# Replacements in a minibinder against an Acidobacteriota IrrE N-terminal-like domain-containing protein

Target sequence: MMKAFETANQVIETYGTRDCFIIAEKAGVKIVYENWHPVTIGEYDRKAKMIRVNLRALTENKYSKKAVIAHELGHFFAAEFNLSRIDEETFAVEFAKKLTNVDDGSI

Starting binder sequence: MAEINKKELIELLKKLGLEDFSKYDPDTIEVVLDEDDDTYTIYFYENGVPVIMRVSIEELRRLQ

Predicted complex (target, then binder):
Amino acid sequence: MMKAFETANQVIETYGTRDCFIIAEKAGVKIVYENWHPVTIGEYDRKAKMIRVNLRALTENKYSKKAVIAHELGHFFAAEFNLSRIDEETFAVEFAKKLTNVDDGSI
Amino acid sequence: MAEINKKELIELLKKLGLEDFSKYDPDTIEVVLDEDDDTYTIYFYENGVPVIMRVSIEELRRLQ
Repeated sequence: MMKAFETANQVIETYGTRDCFIIAEKAGVKIVYENWHPVTIGEYDRKAKMIRVNLRALTENKYSKKAVIAHELGHFFAAEFNLSRIDEETFAVEFAKKLTNVDDGSI
Repeated sequence: MAEINKKELIELLKKLGLEDFSKYDPDTIEVVLDEDDDTYTIYFYENGVPVIMRVSIEELRRLQ
């Protein structure tokens, strides 16, 4: 059973949107764009309840802002499942795919 | 070290490929220089949601 897909569907129903910016705001999760070391793309800081997005990684690695934010929201929503580090990363990947509906990512 | 105003900073960030603020309402963009760590903090709205960008003066110099 794909817990990440079920969670994404529940989030969409609860917040009435797929927009990761709006979901973050309603969940009380801040979004901050910063420049870090180039190997880090994004981070969910659980203690600060904050998504940190590395702007340099976005431009150099061509990740979209929405893709990064949706992924880190996956970490936020995964907390209740007490997943291993590897399983939480898998959850975040699958959560973001379902949330953003990336089948048509030609933008 | 040269201080730059809001308009100059916005143009520099576009030139460096970090962000194009022309798509945002200019009245909703606020720029503050945090002198404690020489970092520009930019408050703006994206998709109707308040967000923050932080870029240090040292990073701006290095990227130019």

All structures and outcomes were computed rather than measured, with each effect derived by comparing predicted interfaces.

## L to R at position 18, E to G at 19, Y to R at 24 and F to W at 44

These replacements seemed to hurt predicted binding greatly, and the starting sequence remained the working design. Binder loop residue E19 had formed a salt bridge with target K65, and strand residue F44 had rested on target Y33. Removing the acid while adding two arginines nearby may have been unfavorable, but no reliable complex emerged to show this.

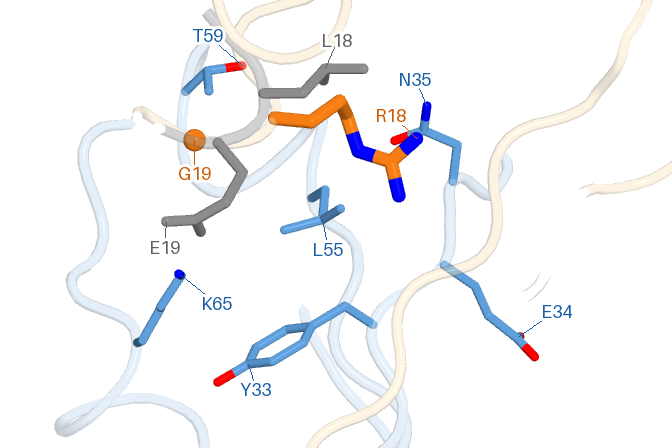
Binder L to R at 18 and E to G at 19, overlaid on the earlier pose near target Y33, L55 and K65, with old side chains gray, new ones orange and target residues blue. Here and below, any dashes link polar atoms that lie close in one sampled model; the text goes by what most predictions agree on, which may be fewer bonds.

## E to W at position 19

Tryptophan at position 19 seemed to help predicted binding, and the variant became the working design. The binder loop exchanged its salt bridge to target K65 for packing against target Y33, L55 and L58. Covering this hydrophobic patch with a large ring probably outweighed losing both the ion pair and binder E46's hydrogen bond to target Y33.

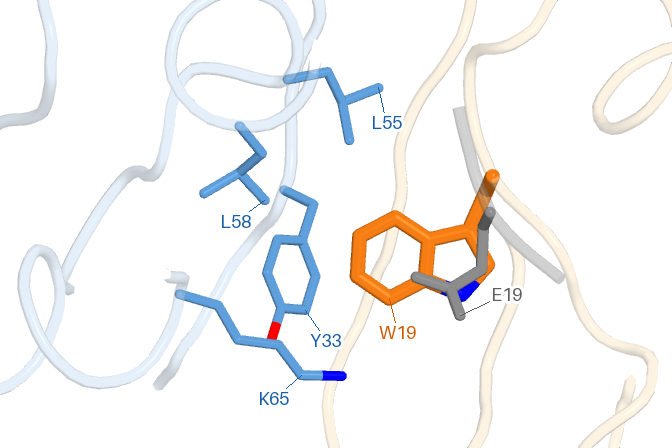
Binder E to W at 19, with target Y33, L55, L58 and K65.

## V to I at position 49, M to E at 53, R to Q at 54 and E to I at 59

This set likely made a far looser binder and was dropped. In the binder's third strand, V49 had packed against target F21, I22 and E25, and M53 against target Y33 and L55. A charge at 53 plausibly suited that nonpolar site poorly, although the variant could not be placed with confidence.

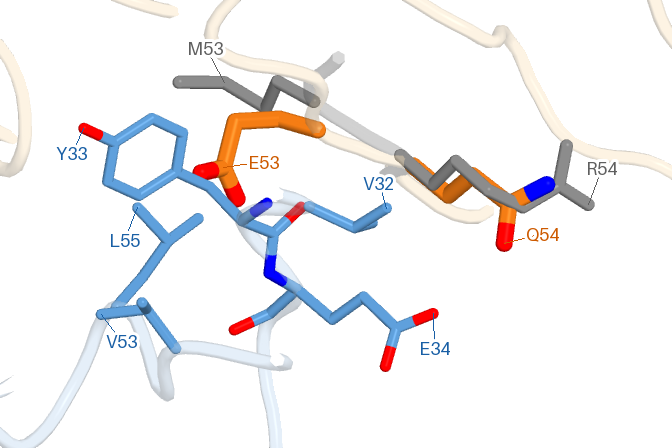
Binder R to Q at 54 and M to E at 53, overlaid on the earlier pose near target V32, Y33 and L55.

## V to T at position 49, R to E at 54 and E to H at 59

Against the working design, this variant was predicted to bind much more weakly, with no dependable pose, and was discarded. Binder R54 had lain over target V32, close to E34, which glutamate might repel. Threonine also added a hydroxyl to the largely hydrophobic contact at binder position 49.

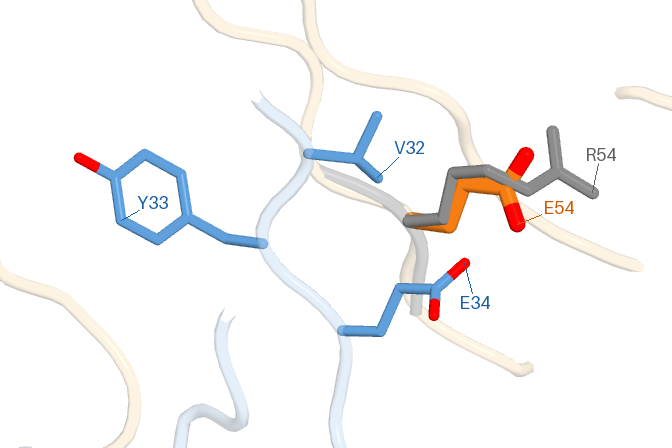
Binder R to E at 54, overlaid on the earlier pose near target V32, Y33 and E34.

## L to M at position 18, E to R at 46 and P to K at 50

In the computational screen, these replacements weakened binding sharply and were not kept. Binder E46, in the second strand, had packed on target F21 and paired with target K65. Arginine would bring like charges together there, a possible cause that the uncertain pose left unconfirmed.

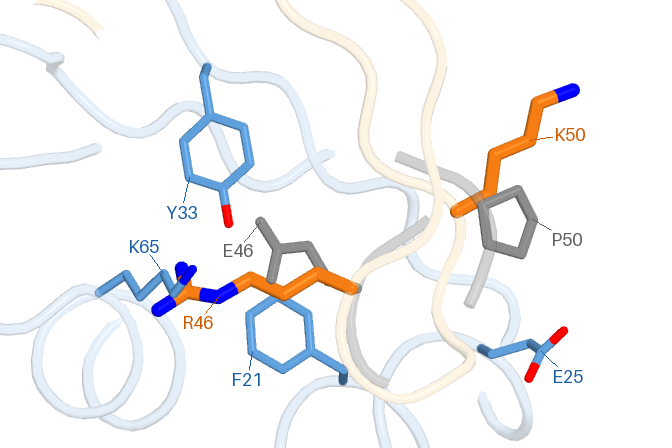
Binder E to R at 46 and P to K at 50, overlaid on the earlier pose near target F21, E25 and K65.

## V to S at position 51, R to M at 54 and V to S at 55

Predicted binding deteriorated severely, and the variant was set aside without a credible pose. Binder V51 had sat against target F21, I31 and Y33. Serine offers little nonpolar surface and favors strands less than valine, so two serines may have undermined both packing and the strand itself.

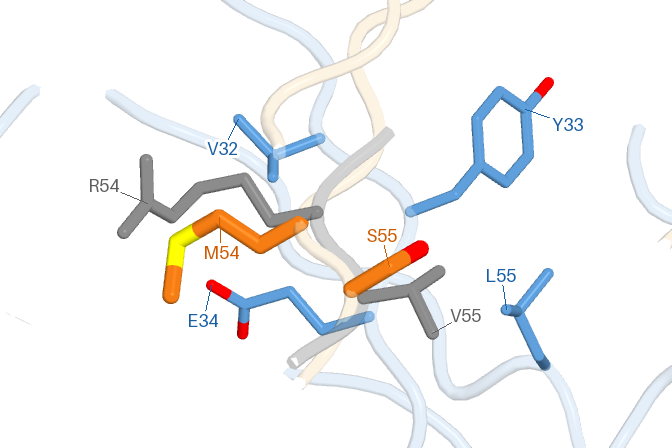
Binder R to M at 54 and V to S at 55, overlaid on the earlier pose near target V32, Y33 and L55.

## T to D at position 28, D to E at 37, T to Q at 39 and I to E at 52

This combination seemed to help modelled binding and became the working design. Of the four sites, only 52 contacted the target steadily. Glutamate kept isoleucine's backbone hydrogen bonds to target I31 and Y33 and its packing on V32, while adding a salt bridge to target K30. Binder R54 gained a salt bridge to target E34, and binder E46 regained its hydrogen bond. Charge pairing along the strand probably contributed, although no replacement was tested alone.

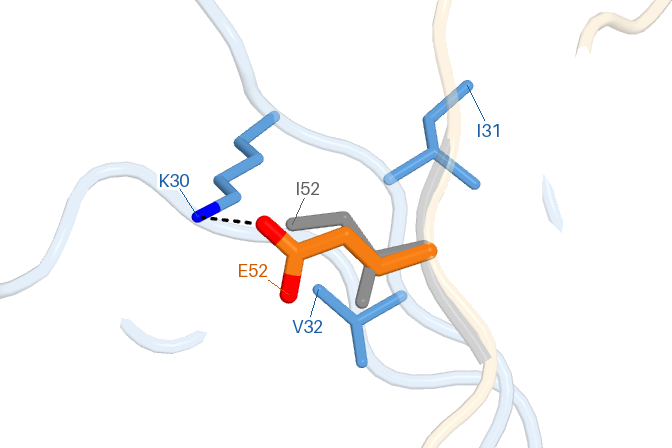
Binder I to E at 52, with target K30, I31 and V32.

## E to D at position 46, P to L at 50, E to R at 52 and E to M at 59

These replacements seemed to hurt predicted binding badly and were rejected. Arginine at 52 would face target K30 with a like charge, and the shorter aspartate at 46 might not reach target K65. Without a trustworthy pose, both explanations remained tentative.

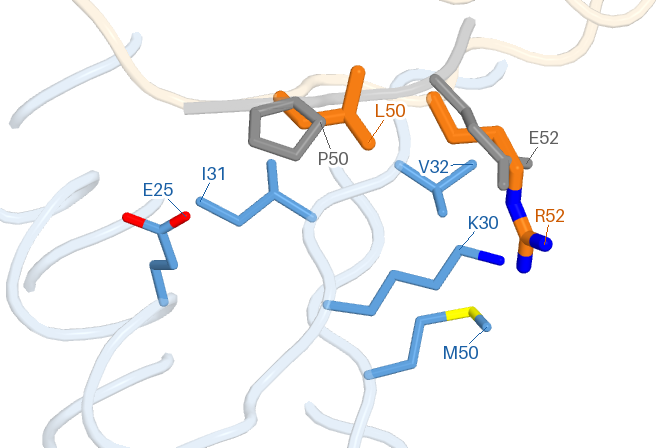
Binder E to R at 52 and P to L at 50, overlaid on the earlier pose near target E25, K30 and V32.

## V to F at position 51, E to H at 52 and E to D at 59

This variant was likely a much looser binder, had no convincing placement and was dropped. Phenylalanine may have crowded the space that binder V51 filled among target F21, I31 and Y33, while histidine removed the acid paired with target K30.

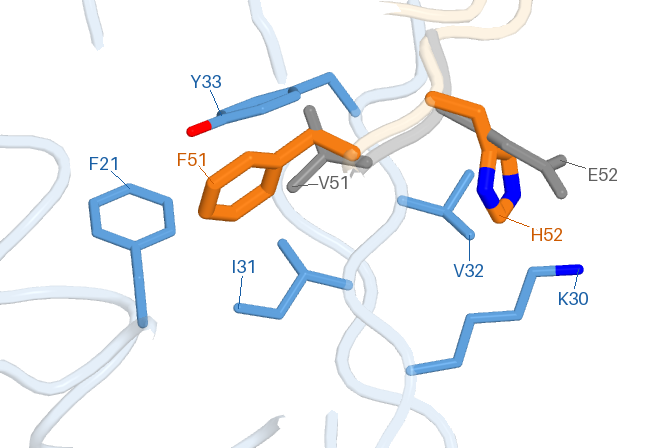
Binder V to F at 51 and E to H at 52, overlaid on the earlier pose near target F21, K30 and Y33.

## K to D at position 23, M to L at 53 and E to D at 59

The variant and the working design were predicted to bind about equally, so nothing was carried forward. Leucine preserved methionine's packing on target Y33 and L55. D59, in the binder's second helix, formed a hydrogen bond to target N35, which glutamate had only grazed, but no net gain followed. Binder position 23 made no lasting contact.

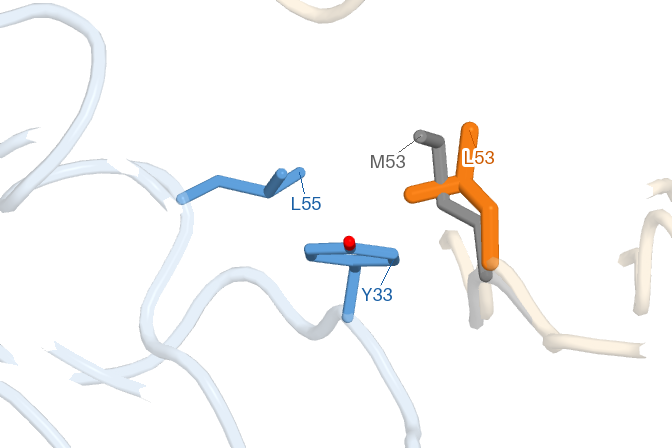
Binder M to L at 53, with target Y33 and L55.

## M to L at position 53, V to I at 55 and E to D at 59

In the screen, this set was predicted to strengthen binding, and it became the working design. Binder L53 and D59 behaved as in the preceding variant, while I55 reached target N35, which valine had not steadily touched. Binder W19 extended its packing to target K65, although binder Y24 and E46 each lost a hydrogen bond. The comparison suggested a benefit from the larger isoleucine, from retaining binder K23, or from both.

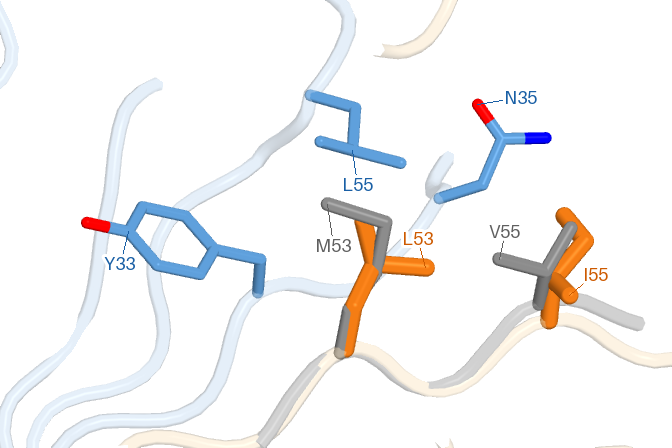
Binder M to L at 53 and V to I at 55, with target Y33, N35 and L55.

## A to Q at position 2, V to I at 32, R to E at 62 and L to A at 63

Predicted binding held steady, and the working design was retained. Glutamate removed the like-charge approach of binder R62 to target R56 but formed no salt bridge, while alanine gave up a marginal contact with target N35. The other two sites made no stable contacts.

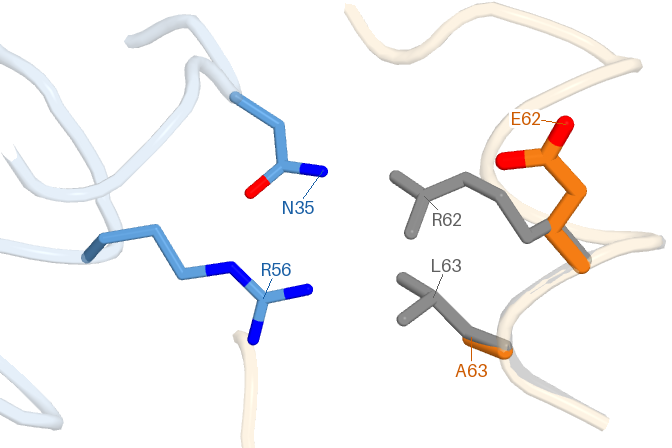
Binder R to E at 62 and L to A at 63, with target N35 and R56.

## V to I at position 32, P to L at 50, V to E at 51 and E to P at 52

These replacements seemed to hurt predicted binding greatly, gave no reliable complex and were discarded. Binder E52 had made backbone hydrogen bonds with target I31 and Y33. Proline lacks an amide hydrogen and probably disrupted that pairing, while glutamate at 51 put a charge against hydrophobic target residues.

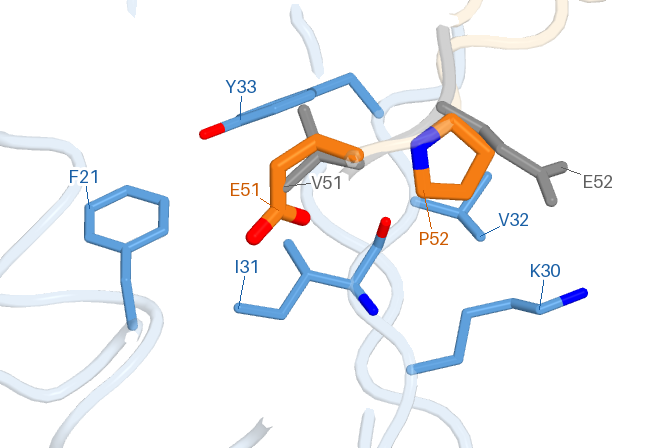
Binder E to P at 52 and V to E at 51, overlaid on the earlier pose near target F21, I31 and Y33.

## I to V at position 57

Valine at position 57 seemed not to matter for predicted binding and was not adopted. Neither side chain at this helical site engaged the target. Binder I55 lost its packing on target N35, suggesting that this contact was dispensable.

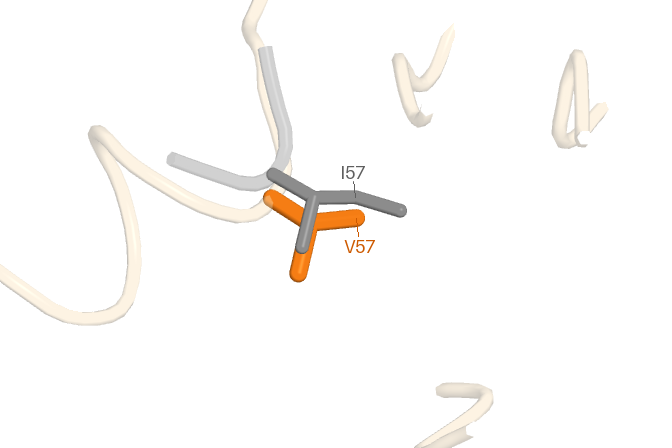
Binder I to V at 57, with no target residue close enough to draw.

## E to N at position 46, P to K at 50, E to Q at 52 and R to Y at 54

This set likely loosened binding drastically and was not kept. It removed the binder charges paired with target K65, K30 and E34. Losing three salt bridges together was a plausible cause, though the pose was too uncertain to examine.

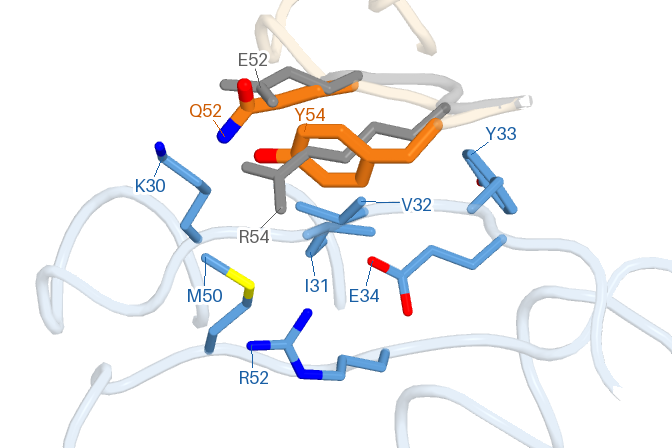
Binder R to Y at 54 and E to Q at 52, overlaid on the earlier pose near target K30, V32 and E34.

## L to A at position 13, W to K at 19, K to E at 23 and Y to K at 45

This variant was predicted to bind more weakly than the working design, which stayed in place. Lysine at 19 abandoned tryptophan's packing on target Y33, L55 and L58 and brought a like charge near target K65. Binder N47 also lost its hydrogen bond to target D19. The other three sites made no persistent contacts, pointing to position 19 without isolating it.

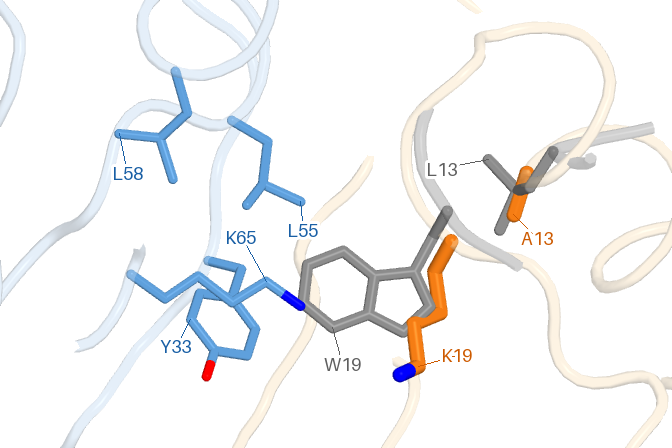
Binder W to K at 19 and L to A at 13, with target Y33, L55, L58 and K65.

## E to D at position 46, R to T at 54, I to D at 55 and L to F at 63

Modelled binding deteriorated steeply, no confident placement was found, and the variant was rejected. Threonine could not reproduce binder R54's salt bridge to target E34. Aspartate, a poor strand former, may also have unsettled the binder's third strand at 55.

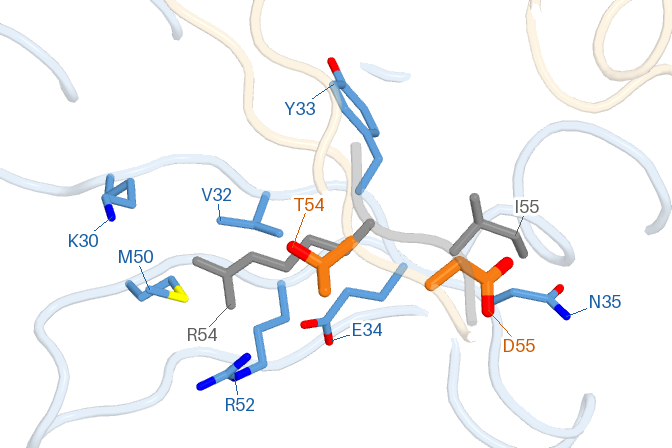
Binder R to T at 54 and I to D at 55, overlaid on the earlier pose near target V32, E34 and N35.

## Final design and the target's preferences

The best design combined W19, D28, E37, Q39, E52, L53, I55 and D59. It had a confidently modelled interface and was predicted to bind far better than the start.

Final binder sequence: MAEINKKELIELLKKLGLWDFSKYDPDDIEVVLDEDEDQYTIYFYENGVPVELRISIEDLRRLQ

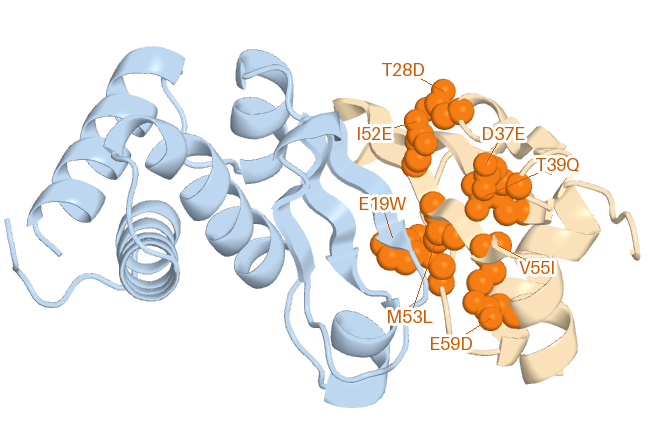
The whole final complex, with the target pale blue, the binder pale orange and side chains differing from the start as orange spheres.

The predictions favored a binder strand paired with target I31 to Y33 through the backbone at positions 52 and 54. Hydrophobic binder residues F44, V49, V51 and L53 or M53 covered target F21, I22, I31, Y33 and L55. Tryptophan at binder position 19, the only improvement tested alone, reached target Y33, L55 and L58.

Around this core, the favored design placed binder acids at 46 and 52 opposite target K65 and K30, and arginine at 54 opposite target E34. Binder N47 hydrogen-bonded to target D19, while binder I55 and D59 made seemingly less critical contacts with target N35.

The predictions disfavored variants with proline at binder position 52, polar residues at 49, 51 or 53, a bulky ring at 51, positive charge at 19, 46 or 52, or loss of R54. Each of these came with other replacements, so their individual costs remained inferences.